Designing a minibinder against a bacterial VCBS repeat-containing protein

The target is a bacterial VCBS repeat-containing protein, possibly a single domain of it: MFSLGIDRALWHIWQEKPHAGPWSSWASLGGVLTSSPSSVDNSDGRLEVFARGTDNALWHIWQDKPHAGPWSSWTSLGGGITSDPAVFDNSDGRPEVFARGTDNALWHIWQEEPHAAPWSGWASLGGQITSDP

The starting binder has 84 residues: SIEAIIREAFEEYKKNENSKHRLSVFKTIAIKYFLQGGLMVLSISEVLRMKKRLQDLYKKYDPDESRPLTFEEFRKIMREIISQ

This is the structural model for those sequences.
Amino acid sequence: MFSLGIDRALWHIWQEKPHAGPWSSWASLGGVLTSSPSSVDNSDGRLEVFARGTDNALWHIWQDKPHAGPWSSWTSLGGGITSDPAVFDNSDGRPEVFARGTDNALWHIWQEEPHAAPWSGWASLGGQITSDP
Amino acid sequence: SIEAIIREAFEEYKKNENSKHRLSVFKTIAIKYFLQGGLMVLSISEVLRMKKRLQDLYKKYDPDESRPLTFEEFRKIMREIISQ
Repeated sequence: MFSLGIDRALWHIWQEKPHAGPWSSWASLGGVLTSSPSSVDNSDGRLEVFARGTDNALWHIWQDKPHAGPWSSWTSLGGGITSDPAVFDNSDGRPEVFARGTDNALWHIWQEEPHAAPWSGWASLGGQITSDP
Repeated sequence: SIEAIIREAFEEYKKNENSKHRLSVFKTIAIKYFLQGGLMVLSISEVLRMKKRLQDLYKKYDPDESRPLTFEEFRKIMREIISQ
């Protein structure tokens, strides 16, 4: 479970055992976030979280191992986004992130293959994206 | 016209019919033509819901992702999304 803290960092809480056991205390994963976080469960069991940074680019952080840390460093995926990012878990195991660009169009970026593959560049799908309520 | 937009979307889909990621290509093309064709105005949340629904409808015709969709299958999916 992930949340934006009052310090603008990413905070998380987890169960010590799958489907059982006590919840941890809240712990910081750092960062200085300017959006709500969006998380995905990778097909190999690693958690990954996406958020906008102070530079308005998309940033992400991920677990190095399934269901466990350590977590990576925050890493930029570039771009200039004007909405919360939203990650979609494609059925083929490749995460895909959507956001509104500075032109108000829909933009997306995706991982080229499952599990630690390079990410694409940002691409526009056009349109005029409205704010979520 | 709606039919013209669907035909153009299908022609782009056909150019990618041998893609390793056929279903992802289909969803991307559908969303692009809905947005750029002026058929829909959407929020990010609505895009994600549409993407899921496109995926579910696609799987009705080709659950194994083993072949390209026919034009009639493609059209039927696009029309079903539009009618909602």

All structures and changes in binding described here are predictions, not measurements.

The first mutant changes the binder's I to E at position 31, I to N at 44 and K to S at 52. I44, in helix 3, rests against target F98, A99 and I129, while I31 grazes target L106 and L125, and K52 grazes target F88. The mutant ranks far worse than the start, with no reliable binding pose. Putting polar groups against a hydrophobic surface is a likely cause, though the mutations cannot be judged separately.

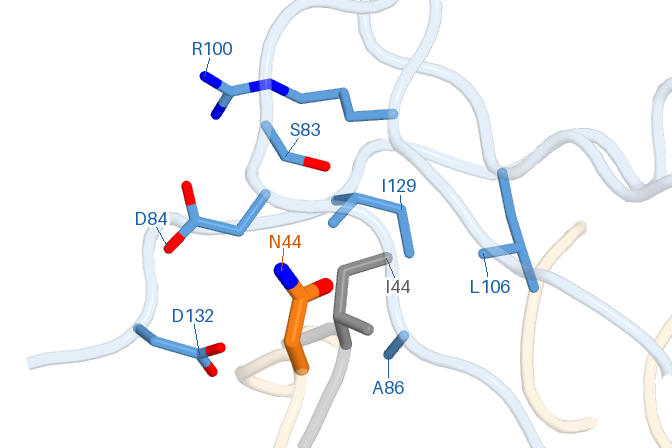
I to N at 44, overlaid on the earlier pose near target A86, L106 and I129, with the old side chain gray, the new one orange and target residues blue. These views use one predicted model apiece and draw its polar contacts as dashes; the text goes by what most predictions agree on, which may be fewer bonds.

The next mutant has S to V at position 45 and Q to N at 55, both in helix 3. S45 hydrogen-bonds to target D132 through backbone and side chain; Q55 brushes target F88 and S91. The pair is predicted to diminish binding. V45 hardly reaches D132, N55 only skims S91, and the hydrogen bonds from binder S43 to D132 and binder K27 to target N90 disappear. Valine's side chain cannot donate a hydrogen bond, which probably suits this aspartate poorly.

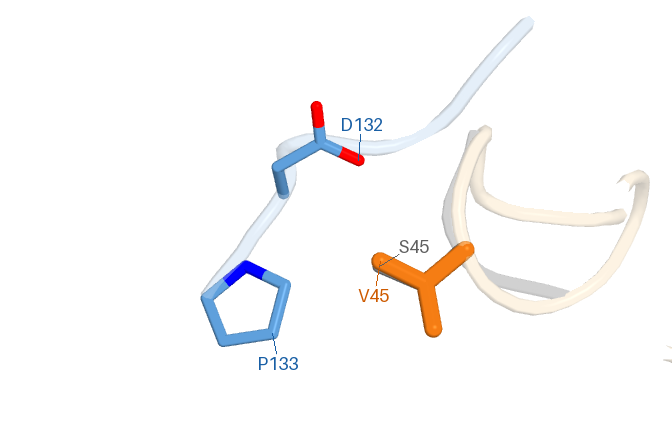
S to V at 45, beside target D132 and P133.

Another pairing is H to Y at position 21 and S to N at 45. H21, in a loop, hydrogen-bonds to target D92 and lies against target R94, while S45 bonds to target D132. This mutant ranks better and becomes the current lead, carrying both mutations forward. Y21 lies against target D92, R94 and E113 and hydrogen-bonds to E113, and N45 both touches and bonds to D132. The longer ring and the amide each seem well matched to their partners, but either could account for the gain.

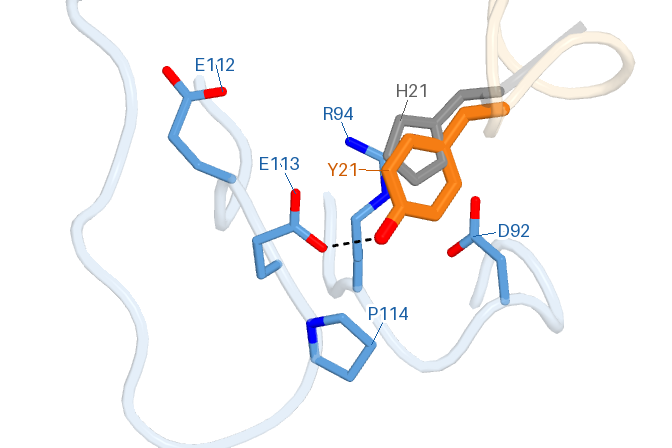
H to Y at 21, with target D92, R94 and E113.

Further along helix 3 come Q to R at position 55 and K to L at 59. Q55 skims target N90 and S91, and K59 has no lasting contact. Predicted binding is about unchanged, so the current lead stays. R55 only grazes S91 and L59 finds no partner, which may explain the lack of effect.

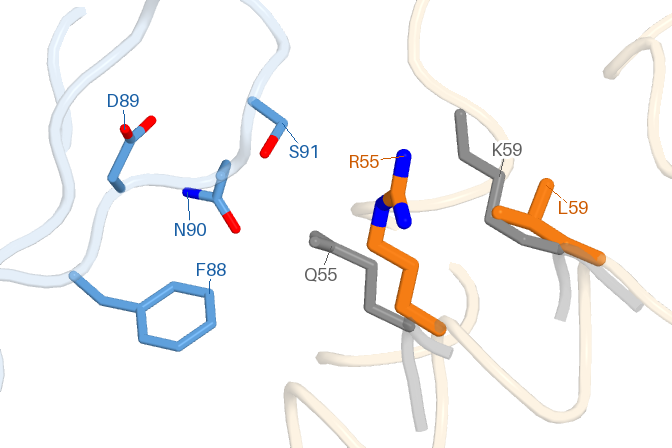
Q to R at 55 and K to L at 59, near target F88, D89, N90 and S91.

A triple mutant combines I to Q at position 31, L to F at 35 and Q to L at 55. In helix 2, L35 sits against target L106 and G126, and I31 lightly touches target L106 and L125; Q55 is at the rim by target S91. It ranks far worse and has no convincing pose. A polar residue at 31 and a larger one at 35 may together spoil the fit of helix 2.

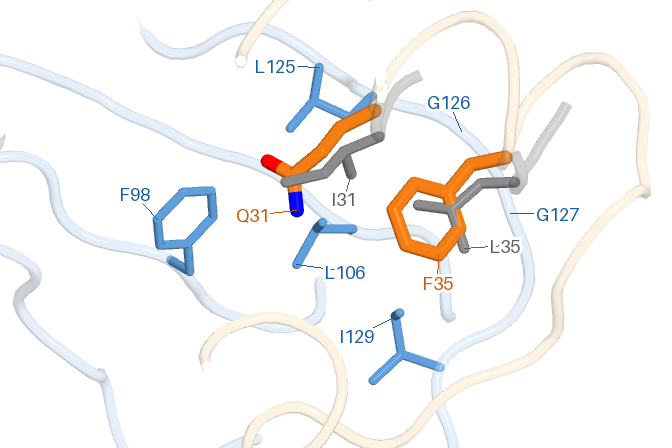
L to F at 35 and I to Q at 31, with target F98, L106, L125 and G126.

Next are K to E at position 32, I to R at 44 and K to R at 51. K32 leans on target L125, and I44 on target A99 and I129. K51 lies across target F88 and F98 and forms a salt bridge with target E96. The set is predicted to be very harmful, leaving no dependable pose. A long, charged arginine in the hydrophobic site at 44 is the natural suspect, although it is not tested alone.

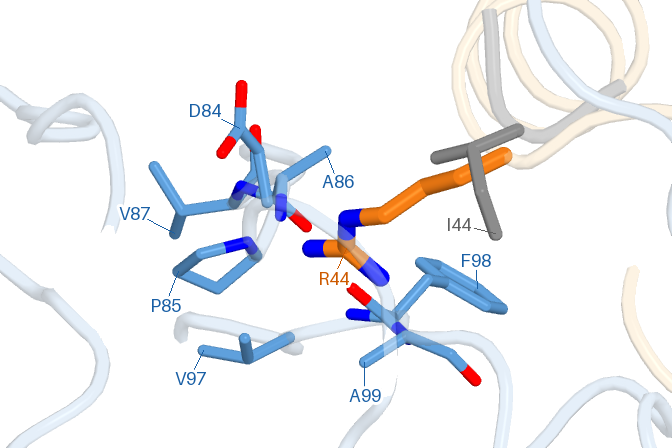
I to R at 44, overlaid on the earlier pose beside target A86, F98 and A99.

The following mutant has Y to L at position 21, S to G at 24 and K to S at 51. Y21 contacts target D92, R94 and E113, S24 hydrogen-bonds to D92, and K51 spans target F88, F98 and E96. It is predicted to bind much more weakly. The binder shifts, bringing L21 to target E112 and G24 near target W110, while S51 hydrogen-bonds to E96. Binder K20 loses its salt bridge to E113, and L35 leaves target L106. Removing several anchors at once probably lets the binder slide.

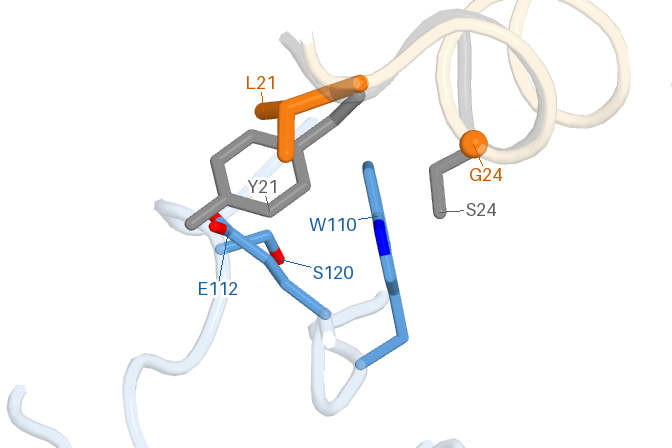
Y to L at 21 and S to G at 24, with the old binder overlaid on the new pose near target W110, E112 and S120.

L to E at position 35 is then combined with S to T at 43 and K to R at 51. L35 covers target L106 and G126, the loop residue S43 hydrogen-bonds to target T130 and D132, and K51 pairs with target E96. The ranking is far worse, and no pose is predicted with confidence. Burying a carboxylate against L106 would be costly, but the more conservative mutations may contribute too.

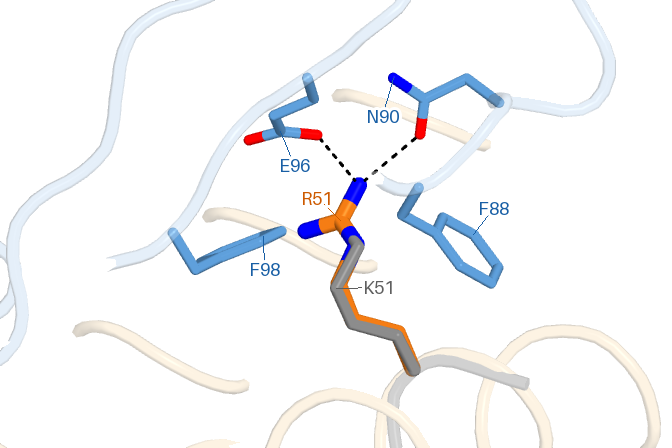
K to R at 51, with target F88, N90, E96 and F98.

Another mutant carries Y to N at position 21, L to W at 35 and L to Y at 48. Y21 bonds to target E113, L35 rests on target L106, and L48 nestles among target A86, F88 and F98. These mutations are predicted to diminish binding sharply, with no credible pose remaining. Large rings may not fit where the leucines sit, and asparagine has much less reach than tyrosine.

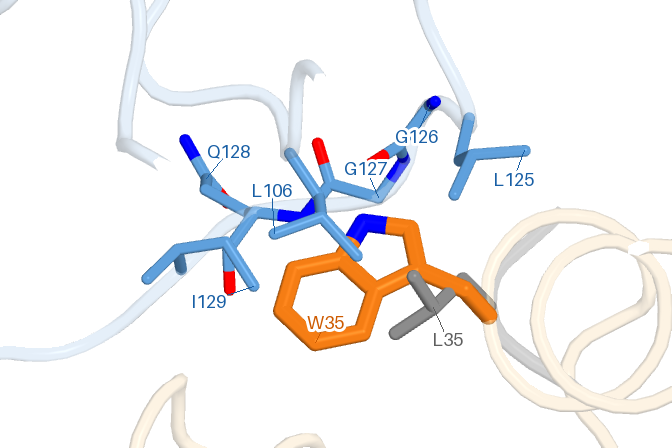
L to W at 35, overlaid on the earlier pose among target L106, L125, G126 and I129.

Y to Q at position 21 comes with L to I at 35. The tyrosine lies along target D92, R94 and E113, and the leucine against target L106 and G126. This pair ranks far worse than the current lead. Q21 keeps only R94, I35 keeps only L106, and binder K20 loses its salt bridge to E113. Position 21 seems to need a ring's broad face, and isoleucine's early branch may fit poorly at 35.

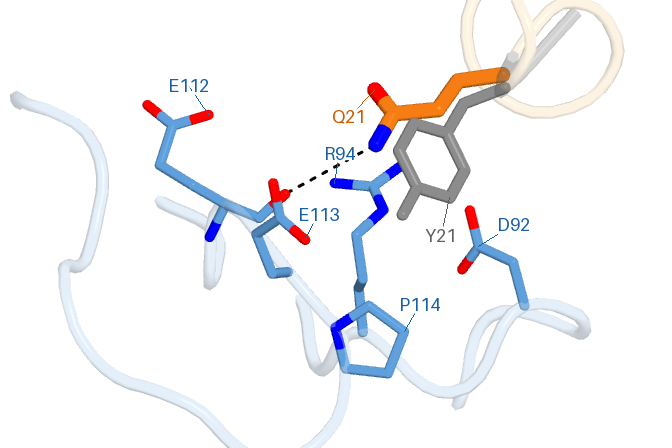
Y to Q at 21, with target D92, R94 and E113.

Next come K to H at position 20, K to L at 32 and K to V at 52. K20 forms a salt bridge with target E113, K32 touches target L125, and K52 brushes target F88. Much weaker binding is predicted, without a trustworthy pose. Losing three positive charges could matter against this acidic surface, but the contacts do not identify a cause.

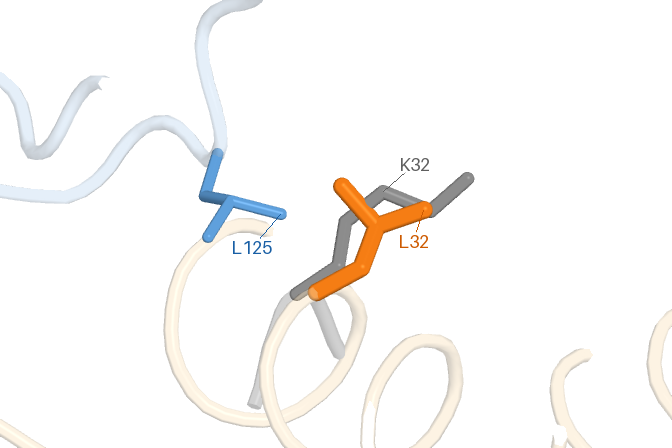
K to L at 32, beside target L125.

The next pair is Q to L at position 36 and L to F at 48. Q36 touches target L125 and hydrogen-bonds to its backbone, while L48 meets target A86, F88 and F98. The combination is predicted to be very harmful. L36 makes no lasting contact, and F48 retains only F88. Leucine cannot replace the amide's hydrogen bond, and the ring probably fits the site at 48 less snugly.

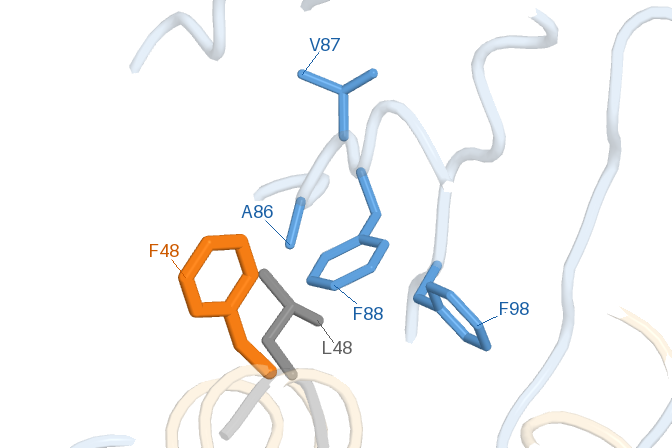
L to F at 48, with target A86, F88 and F98.

S to T at position 24, V to L at 41 and Q to R at 55 are tried together. S24 hydrogen-bonds to target D92, the loop residue V41 grazes target Q128 and T130, and Q55 grazes target N90 and S91. The mutant ranks about level with the current lead and is not kept. T24 preserves the bond, L41 settles against Q128 and T130, and R55 skims target D89 and S91. The extra contact at 41 apparently adds little.

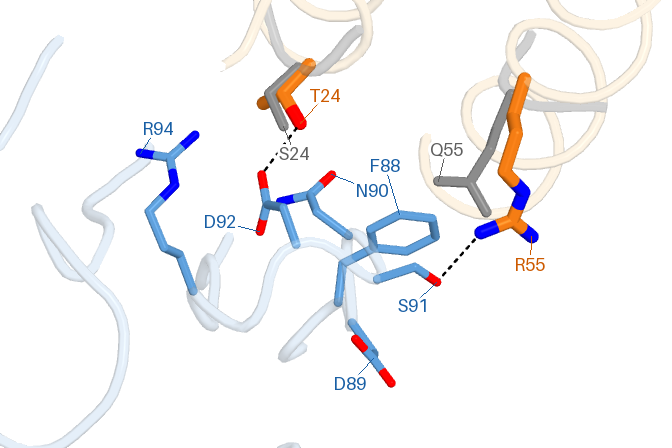
S to T at 24 and Q to R at 55, near target D89, S91, D92 and R94.

Another mutant has Y to F at position 21, T to V at 28 and K to I at 51. Y21 hydrogen-bonds to target E113, T28 lightly touches target E96, H108 and L125, and K51 forms its salt bridge with E96. The set is predicted to be harmless, and the current lead stands. F21 still lies on target D92 and R94, V28 meets H108, and I51 contacts target F88 and F98. Both the hydroxyl at 21 and the charge at 51 look dispensable, unless new contacts offset their loss.

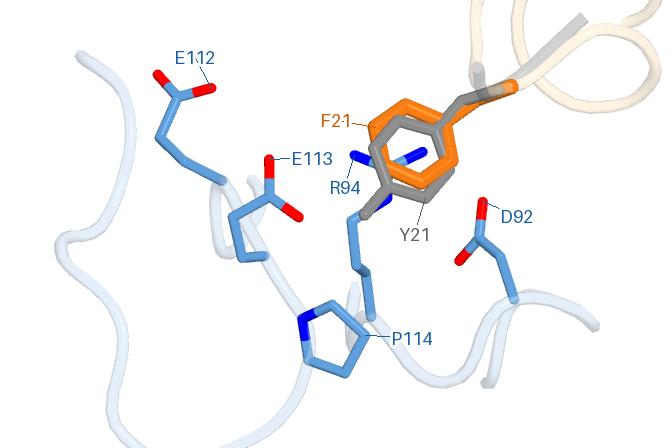
Y to F at 21, with target D92, R94 and E113.

In helix 2, K to E at position 32 is paired with L to F at 35. K32 rests on target L125, and L35 on target L106 and G126. This mutant ranks worse. E32 barely reaches L125, and although F35 adds contact with target G127, binder Q36 loses its hold on L125 and binder L42 loses a hydrogen bond to target T130. The ring may nudge its neighbors away, and the charge reversal may also cost something.

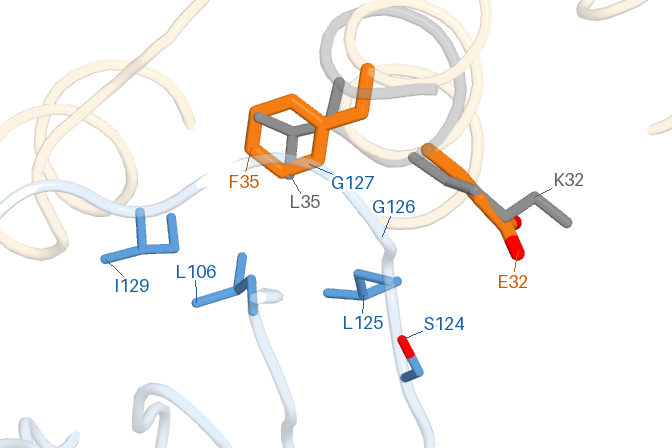
L to F at 35 and K to E at 32, with target L106, L125, G126 and G127.

K to A at position 51 then joins Q to R at 55 and D to K at 64. K51 contacts target F88, F98 and E96, Q55 skims target N90 and S91, and the loop residue D64 has no lasting contact. The mutant is predicted to bind more tightly and becomes the current lead, with all three mutations kept. A51 still touches both target rings, while R55 lies on F88 and hydrogen-bonds to the backbone of target D89. Binder K27 takes over the salt bridge to E96, and binder I31 reaches F98. Since R55 brings no gain in earlier mutants that retain K51, alanine may make room for this arrangement. K64 has no partner, though its charge could help at a distance.

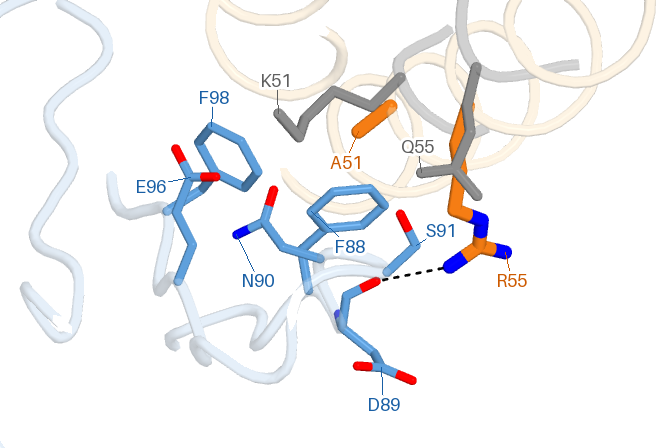
K to A at 51 and Q to R at 55, with target F88, D89, E96 and F98.

N to K at position 45 is accompanied by S to T at 66. N45 touches and hydrogen-bonds to target D132, while S66 has no steady partner. Predicted binding hardly changes, and neither mutation is kept. K45 still touches D132 and bonds to it through the binder's backbone, which may be enough, and T66 makes no lasting contact.

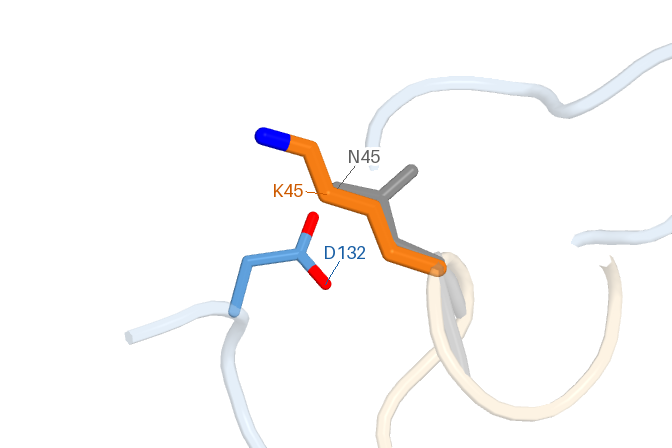
N to K at 45, beside target D132.

The best design overall ranks far better than the start and has a confidently predicted interface. It carries H to Y at 21, S to N at 45, K to A at 51, Q to R at 55 and D to K at 64: SIEAIIREAFEEYKKNENSKYRLSVFKTIAIKYFLQGGLMVLSINEVLRMAKRLRDLYKKYDPKESRPLTFEEFRKIMREIISQ

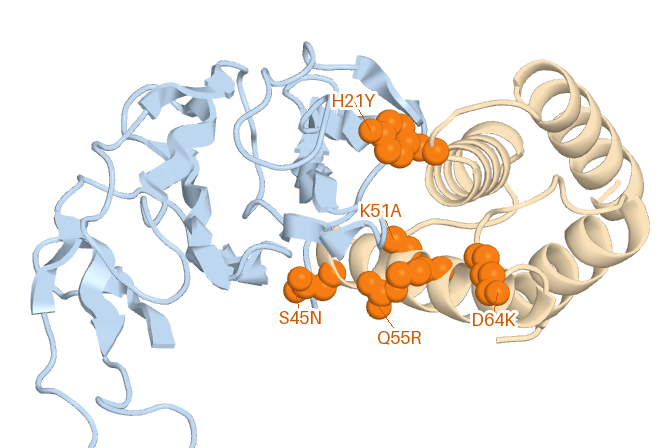
The final complex, with the target pale blue, the binder pale orange and the side chains that differ from the start as orange spheres.

The predictions favor a binder that covers the target's hydrophobic strand residues, notably A86, F88, F98 and L106, with aliphatic side chains: I31, L35, I44, V47 and L48. Every mutant that puts a polar group or an aromatic ring at 31, 35, 44 or 48 ranks worse, although each has other mutations too. Beside this core, the favored arrangement is a small A51 with R55 lying on target F88 and K27 pairing with target E96.

Around the edge, the predictions favor an aromatic ring at 21 against target D92 and R94, K20 opposite target E113, and Q36 bonding to the backbone of target L125. Binder L42 and S43 hold target T130 through backbone hydrogen bonds, and position 45 does best with a polar residue, asparagine or lysine, at target D132. They argue against dropping the ring at 21, placing valine at 45 or leucine at 36, and replacing the lysines at 20 and 32.